Designing a minibinder for an ANR family regulator

A tryptophan on one of the target's helices lies in the middle of the binding site, flanked by other aromatic and charged side chains. The target is an ANR family transcriptional regulator from Enterobacterales, possibly just one domain of it.

Target sequence: MSQGMSVKRNVRNIRYYYVAEAAAIAESFGEYERAGKLWLKASRLSRRQINAEWSEHRSQFCHSVLRNGWS

The starting minibinder, 92 residues long: LEALKELLSKVPGNEELLSKVEKAEELEENAEDDDDLDAVTRQAIKTEEAATKLLASIDDPELARKIRRFFSSFFFFIFMFVRRRRRRRRSQ

Computed backbone of the complex, before any changes:
């Protein structure tokens, strides 16, 4: 029972970093549409405002690359 | 950083962006605790905003792609650096 509260917080943090790492990898391969979507998902999973802000800005950058043809 | 300076040498407004990149690298070098890592991340966000603005002003598509490639690598490194430092603390 006490174990469950600590595990739930760690699971959300793990989910955030799992999705964010997948987003970063997709971005590094030039898959900007997929990376942008993954960064938005990461933003929704984040518990800390700084992580949400980072993820939102990464998504915005990915969409700018697509919109402006910088790929 | 020297490669970026060369790429930006003829782009108006490059000094502000270069200053932000240099500050991010300094914060990264000196980072010790979680507050320092947050400061690195906040500086990287400011740098991204400046980079996106500057890239939008560039008419040369090959130059824009080269500058974008630098920043994609830069942001990837910062994310992984911050991630590794926080993960190391938690495993203790």
């Amino acid at each position: 029972m006490s174990q469950g509260m600590s595990v739930k917080r760690n699971v959300r943090n793990i989910r955030y970093y799992y999705v964010a790492e997948a987003a970063a990898i997709a971005e590094s391969f030039g898959e900007y549409e997929r990376a942008g979507k993954l960064w938005l998902k990461a933003s929704r999973l984040s518990r800390r405002q700084i992580n949400a802000e980072w993820s939102e800005h990464r998504s915005q950058f990915c969409h700018s690359v697509l919109r402006n043809g910088w790929s | 950083l020297e490669a970026l300076k060369e790429l930006l040498s003829k782009v108006p407004g490059n000094e502000e962006l270069l200053s932000k990149v240099e500050k991010a690298e300094e914060l990264e070098e000196n980072a010790e605790d979680d507050d320092d890592l947050d400061a690195v991340t906040r500086q990287a966000i400011k740098t991204e905003e400046a980079a996106t603005k500057l890239l939008a002003s560039i008419d040369d598509p090959e130059l824009a792609r080269k500058i974008r490639r630098f920043f994609s690598s830069f942001f990837f490194f910062i994310f992984m650096f911050v991630r590794r430092r926080r993960r190391r603390r938690r495993s203790q």

The structures here are models, so every effect on binding is a prediction rather than a measurement. That central tryptophan is Trp54, and the binder meets the site with its third and fourth helices. All edits are to the binder, and each variant is compared with the parent sequence, the best design so far.

What does A44G+T52V do in helix 3? The variant is expected to be a stronger binder and becomes the parent sequence. Gly44 gives up most of alanine's contact with the target's Trp54, while binder Ile78 gains contact there. Thr52 only grazed the target's Phe61, whereas Val52 packs against it, plausibly because a methyl suits the ring better than a hydroxyl. Binder Glu48 also trades its hydrogen bond to target His57 for a salt bridge with Arg58. Neither edit can be credited alone.

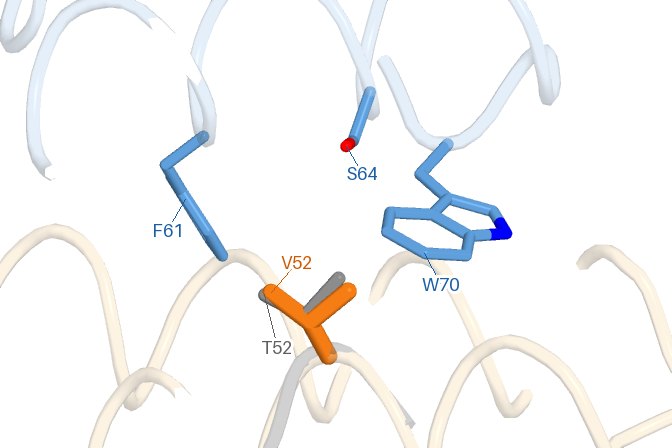
T52V near the target's Phe61, Ser64 and Trp70, with the old side chain gray, the new one orange and target residues blue. The close-ups each come from a single predicted structure, whose polar contacts are dashed; only those that persist from model to model count as bonds in the text.

How does E48T fare, one turn from Val52? It outperforms in silico and is carried forward. Threonine replaces the salt bridge to the target's Arg58 with a hydrogen bond and still touches Phe61, while binder Glu49 now hydrogen-bonds to target His57. A short, partly polar side chain may fit better between an arginine and an aromatic ring.

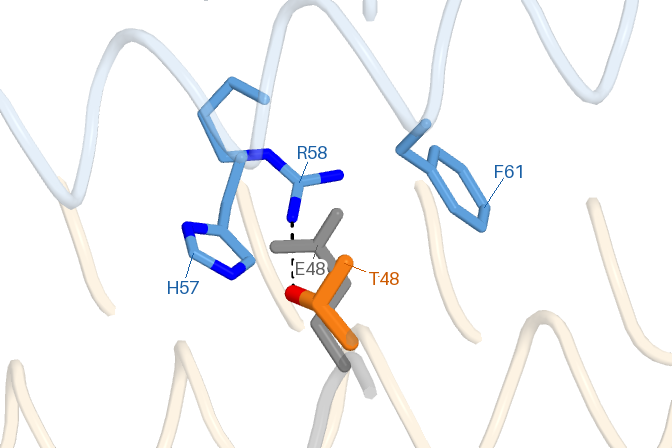
E48T with the target's His57, Arg58 and Phe61.

What about F79P+R90A in helix 4? This variant underperforms badly in silico. Phe79 lay against the target's Ala20, Glu21, Ala24, Trp39 and Trp54, while Arg90 only brushed Asn13. Neither replacement holds a steady contact. Proline lacks the backbone NH that a helix needs, so distortion is a plausible cause.

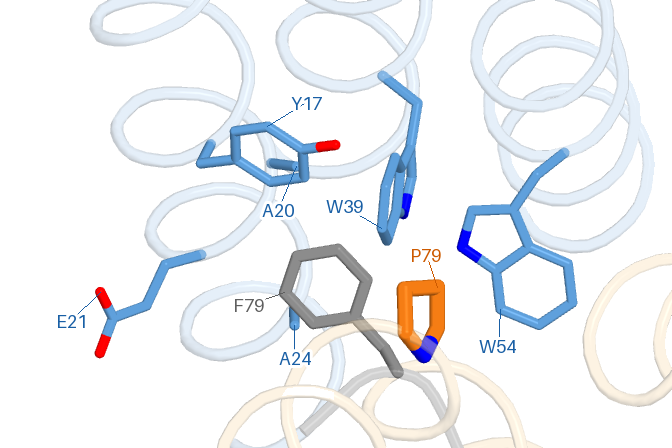
F79P with the target's Ala20, Glu21, Ala24, Trp39 and Trp54.

What happens with I45Y+F79L? The variant is expected to be a much weaker binder. Ile45 sat against the target's Glu53, Trp54 and His57, and Phe79 also met Trp54. No reliable pose emerges, so the new contacts are unknown and the edits' effects cannot be separated.

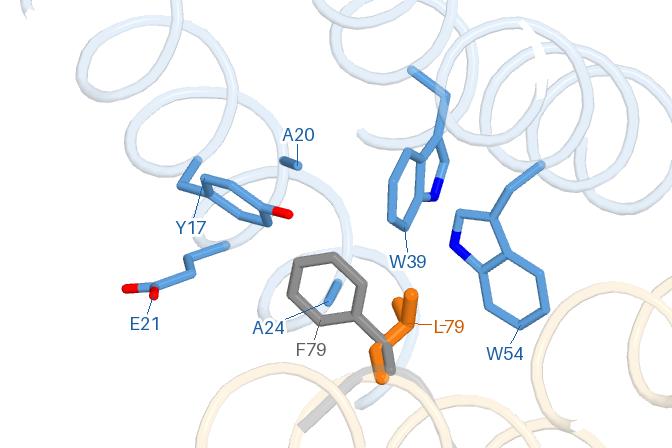
F79L laid onto the parent sequence's pose, near the target's Ala24, Trp39 and Trp54.

What does L55S do in helix 3? It underperforms by a wide margin in silico. Leucine packed against the target's Trp70, whereas serine hydrogen-bonds to Ser64. Binder Arg65 also loses target Trp70 and Ser71, and binder Thr48 loses Phe61. A small polar group seems a poor substitute for hydrophobic cover on the tryptophan.

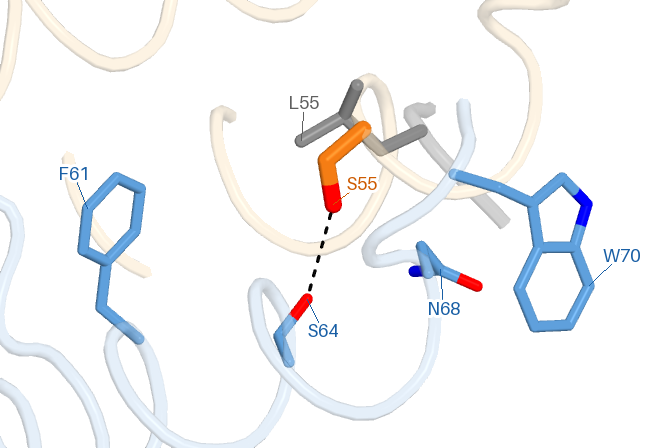
L55S with the target's Phe61, Ser64, Asn68 and Trp70.

And L55N+R86I? A much weaker binder is expected. The edits remove Leu55 from the target's Trp70 and Arg86 from beside the like-charged target Arg48, and the model finds no dependable pose. The result fits a need for hydrophobic bulk at 55, though R86I may contribute.

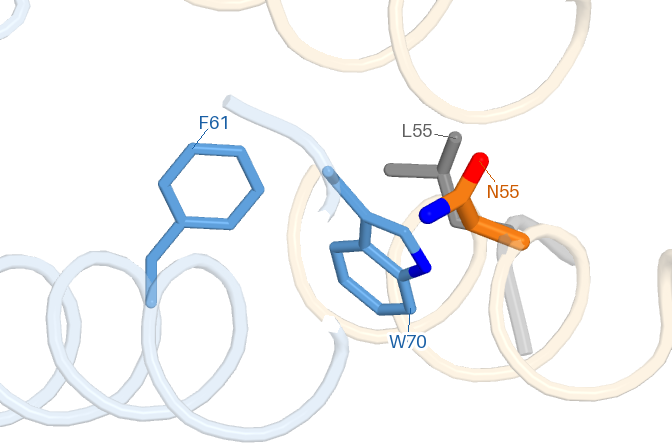
L55N laid onto the parent sequence's pose, near the target's Phe61 and Trp70.

How does F75S+R83G compare? It strongly underperforms in silico. Phe75 rested on the target's Trp54, Arg58 and Phe61, while serine keeps Trp54 and hydrogen-bonds to Arg58. Gly83 loses arginine's packing on target Tyr17 and its salt bridge to Glu21, although binder Arg87 takes over that pairing. Lost aromatic surface and glycine's tendency to loosen helices could both matter.

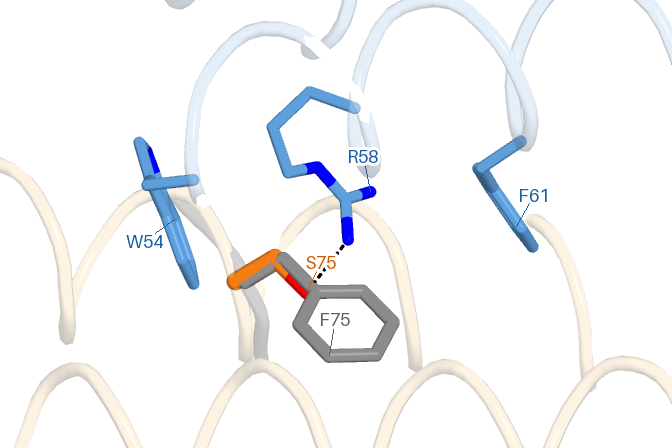
F75S with the target's Trp54, Arg58 and Phe61.

What comes of T41I+R68K? The variant is expected to be a weaker binder. Ile41 touches the target's Ile50 and Trp54, as threonine did. Arg68 hydrogen-bonded to target Tyr32 and the backbone of Trp70, but lysine bonds to the Cys62 backbone instead, lying against Tyr32 and Phe61. Losing the original bonds may be the cost, though neither edit is tested alone.

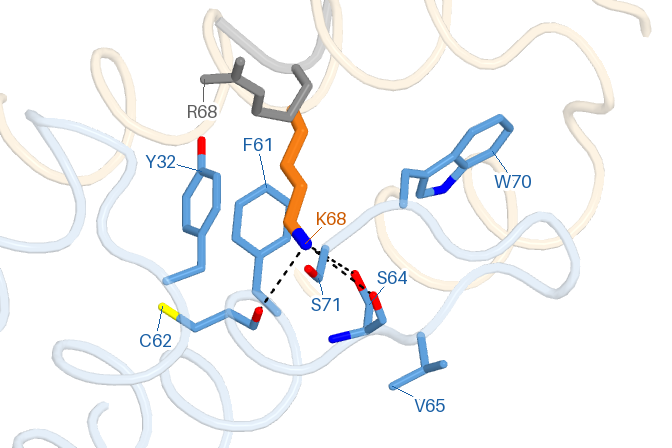
R68K with the target's Tyr32, Phe61, Cys62 and Trp70.

What about R68N+S72R, a turn apart in helix 4? The pair outperforms in silico and gives the new parent sequence. Asparagine's amide keeps the hydrogen bonds to the target's Tyr32 and Trp70 backbone with a shorter side chain. Ser72 had also bonded to Tyr32, whereas Arg72 reaches across target Glu27, Ser28 and Gly30. Binder Leu55 adds contact with Phe61. The gain may come from covering new surface while preserving the bonds at 68.

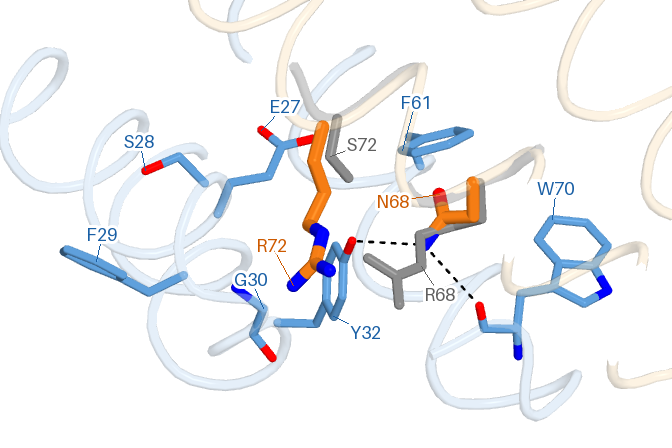
R68N+S72R with the target's Glu27, Ser28, Gly30, Tyr32 and Trp70.

What is the effect of R86Y, late in helix 4? It performs about the same in silico, so the parent sequence stays. Tyrosine removes a positive charge near the target's Arg48 but only skims that residue and Tyr17. The repulsion apparently costs little.

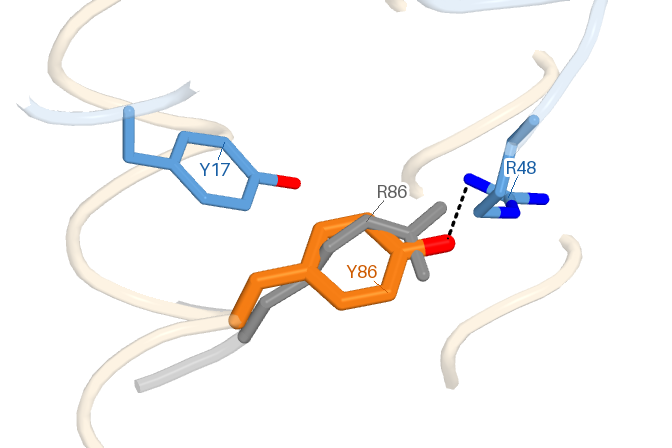
R86Y with the target's Tyr17 and Arg48.

What does F79A do on its own? Predicted binding is essentially unchanged, and the edit is not kept. Phenylalanine spanned the target's Tyr17, Ala20, Glu21, Ala24, Trp39 and Trp54, while alanine just grazes the last three. Binder Phe71 picks up target Phe61 and binder Arg86 picks up Tyr17, which may compensate. The earlier setbacks involving 79 are therefore hard to blame simply on the missing ring.

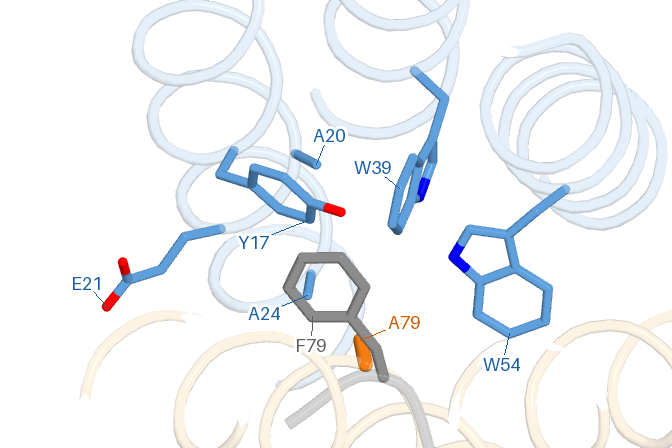
F79A with the target's Tyr17, Ala24, Trp39 and Trp54.

How does D38L+F79L turn out? It is expected to be a far weaker binder. Leu38 still touches the target's Ile50 but cannot form aspartate's salt bridge to Arg48. Leu79 hardly reaches target Trp54, and binder Ile78 loses that residue. Since alanine is tolerated at 79, the missing salt bridge is a suspect, but leucine has now appeared at 79 in two poor variants and may itself fit badly.

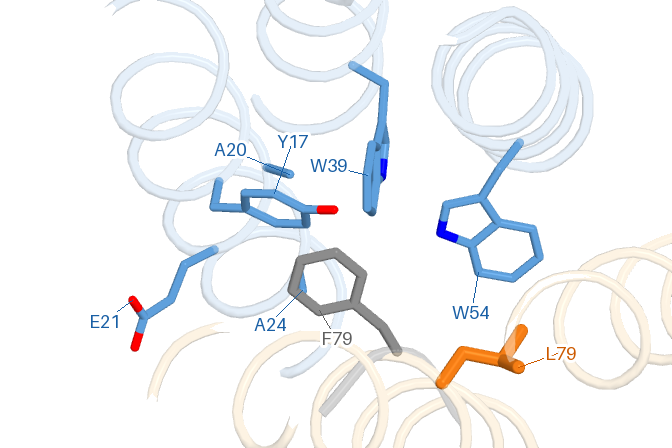
F79L with the target's Ala24, Trp39 and Trp54.

And T41E+F79D? This variant underperforms in silico. Glu41 keeps threonine's contact with the target's Ile50 but loses Trp54. Asp79 touches target Ala24 and Trp39 and hydrogen-bonds to Trp54. That bond may not repay the cost of placing acidic groups against a largely hydrophobic surface.

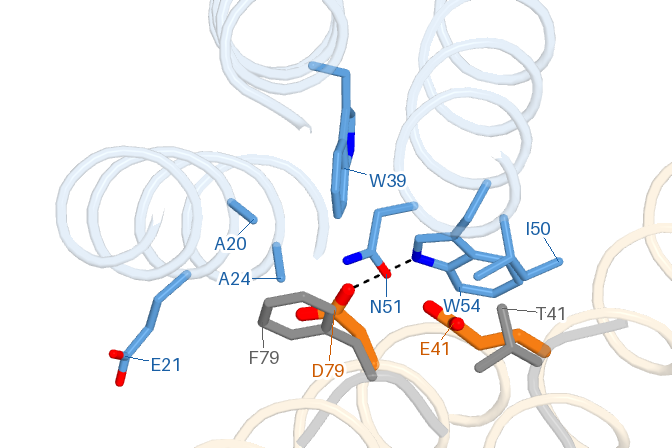
F79D and T41E with the target's Ala24, Trp39, Ile50 and Trp54.

What happens with T48F+F76W? The variant is expected to be a much weaker binder. Phe48 lies against the target's His57 and Phe61 but cannot make threonine's hydrogen bond to Arg58. Trp76 retains phenylalanine's contacts with target Ala24 and Ile25 but loses Ser28. Either ring could be too large.

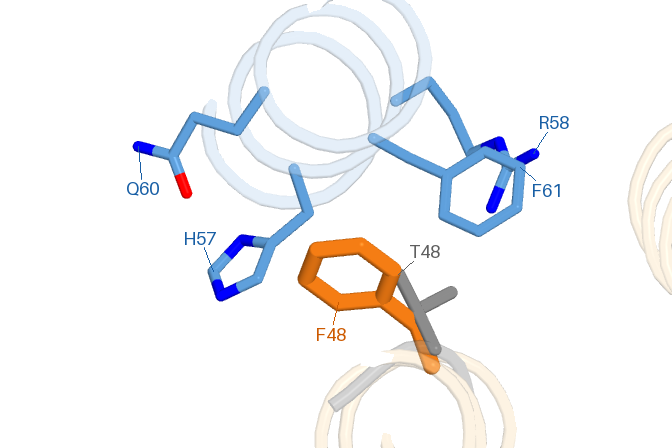
T48F with the target's His57, Arg58, Gln60 and Phe61.

What about V52A+F76W? It comes out level in silico and is not adopted. Ala52 still meets the target's Phe61, and Trp76 covers Ala24, Ile25 and Ser28 as phenylalanine did. Tryptophan is tolerated here, which points to T48F as the likelier problem in the previous variant.

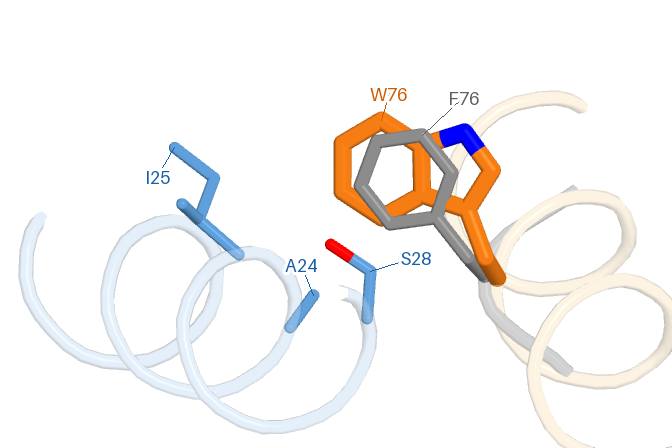
F76W with the target's Ala24, Ile25 and Ser28.

What does F75K do in helix 4? A weaker binder is expected. Phenylalanine packed on the target's Trp54 and Arg58, but lysine finds no stable contact. The pose shifts, and binder Phe76 leaves target Ala24, Ile25 and Ser28. Lysine probably loses the ring's packing and may also be repelled by Arg58.

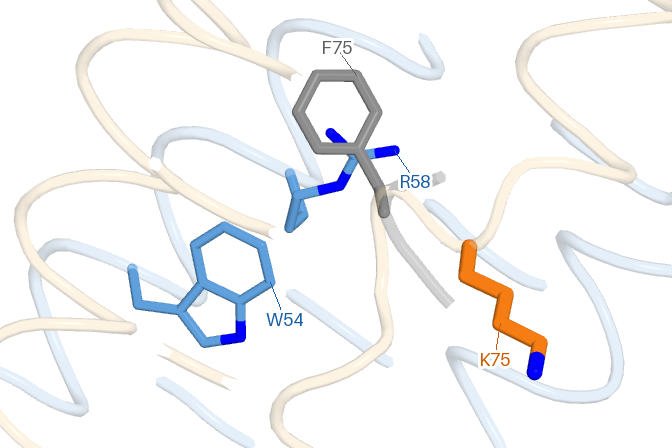
F75K with the target's Trp54 and Arg58.

The best design carries A44G+E48T+T52V+R68N+S72R. It far outperforms the start in silico, with a confidently modeled interface.

Final sequence: LEALKELLSKVPGNEELLSKVEKAEELEENAEDDDDLDAVTRQGIKTTEAAVKLLASIDDPELARKINRFFRSFFFFIFMFVRRRRRRRRSQ

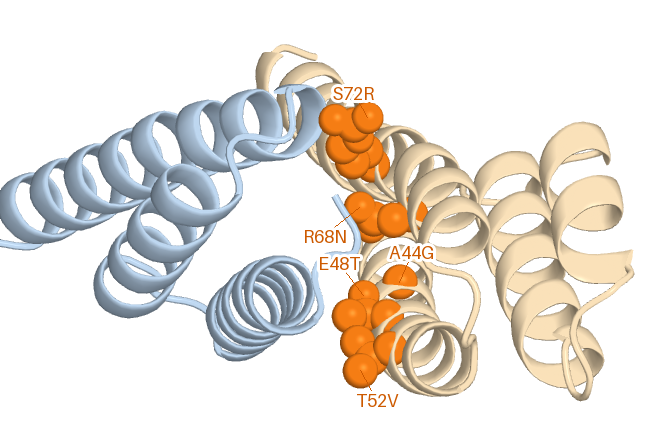
The final complex, with the target pale blue, the binder pale orange and side chains that differ from the start as orange spheres.

What does this target want from a binder? The predictions favor hydrophobic cover for its aromatic residues: binder Phe75, supported by Ile45 and Ile78, on Trp54, and binder Leu55, with a small nonpolar residue at 52, on Phe61 and Trp70. They favor threonine at binder position 48 to bond with target Arg58, and Asn68 paired with Arg72 to engage target Tyr32, the Trp70 backbone and the surface around Ser28. The salt bridges from binder Asp38 to target Arg48 and binder Arg83 to target Glu21 look worth keeping, though neither is tested alone.

The models leave room for tryptophan at binder position 76, alanine at 79 and tyrosine at 86. They disfavor small polar residues at 55 and lysine at 75. On evidence from paired edits only, they also argue against a bulky ring at 48, lysine at 68, and proline, leucine or aspartate at 79.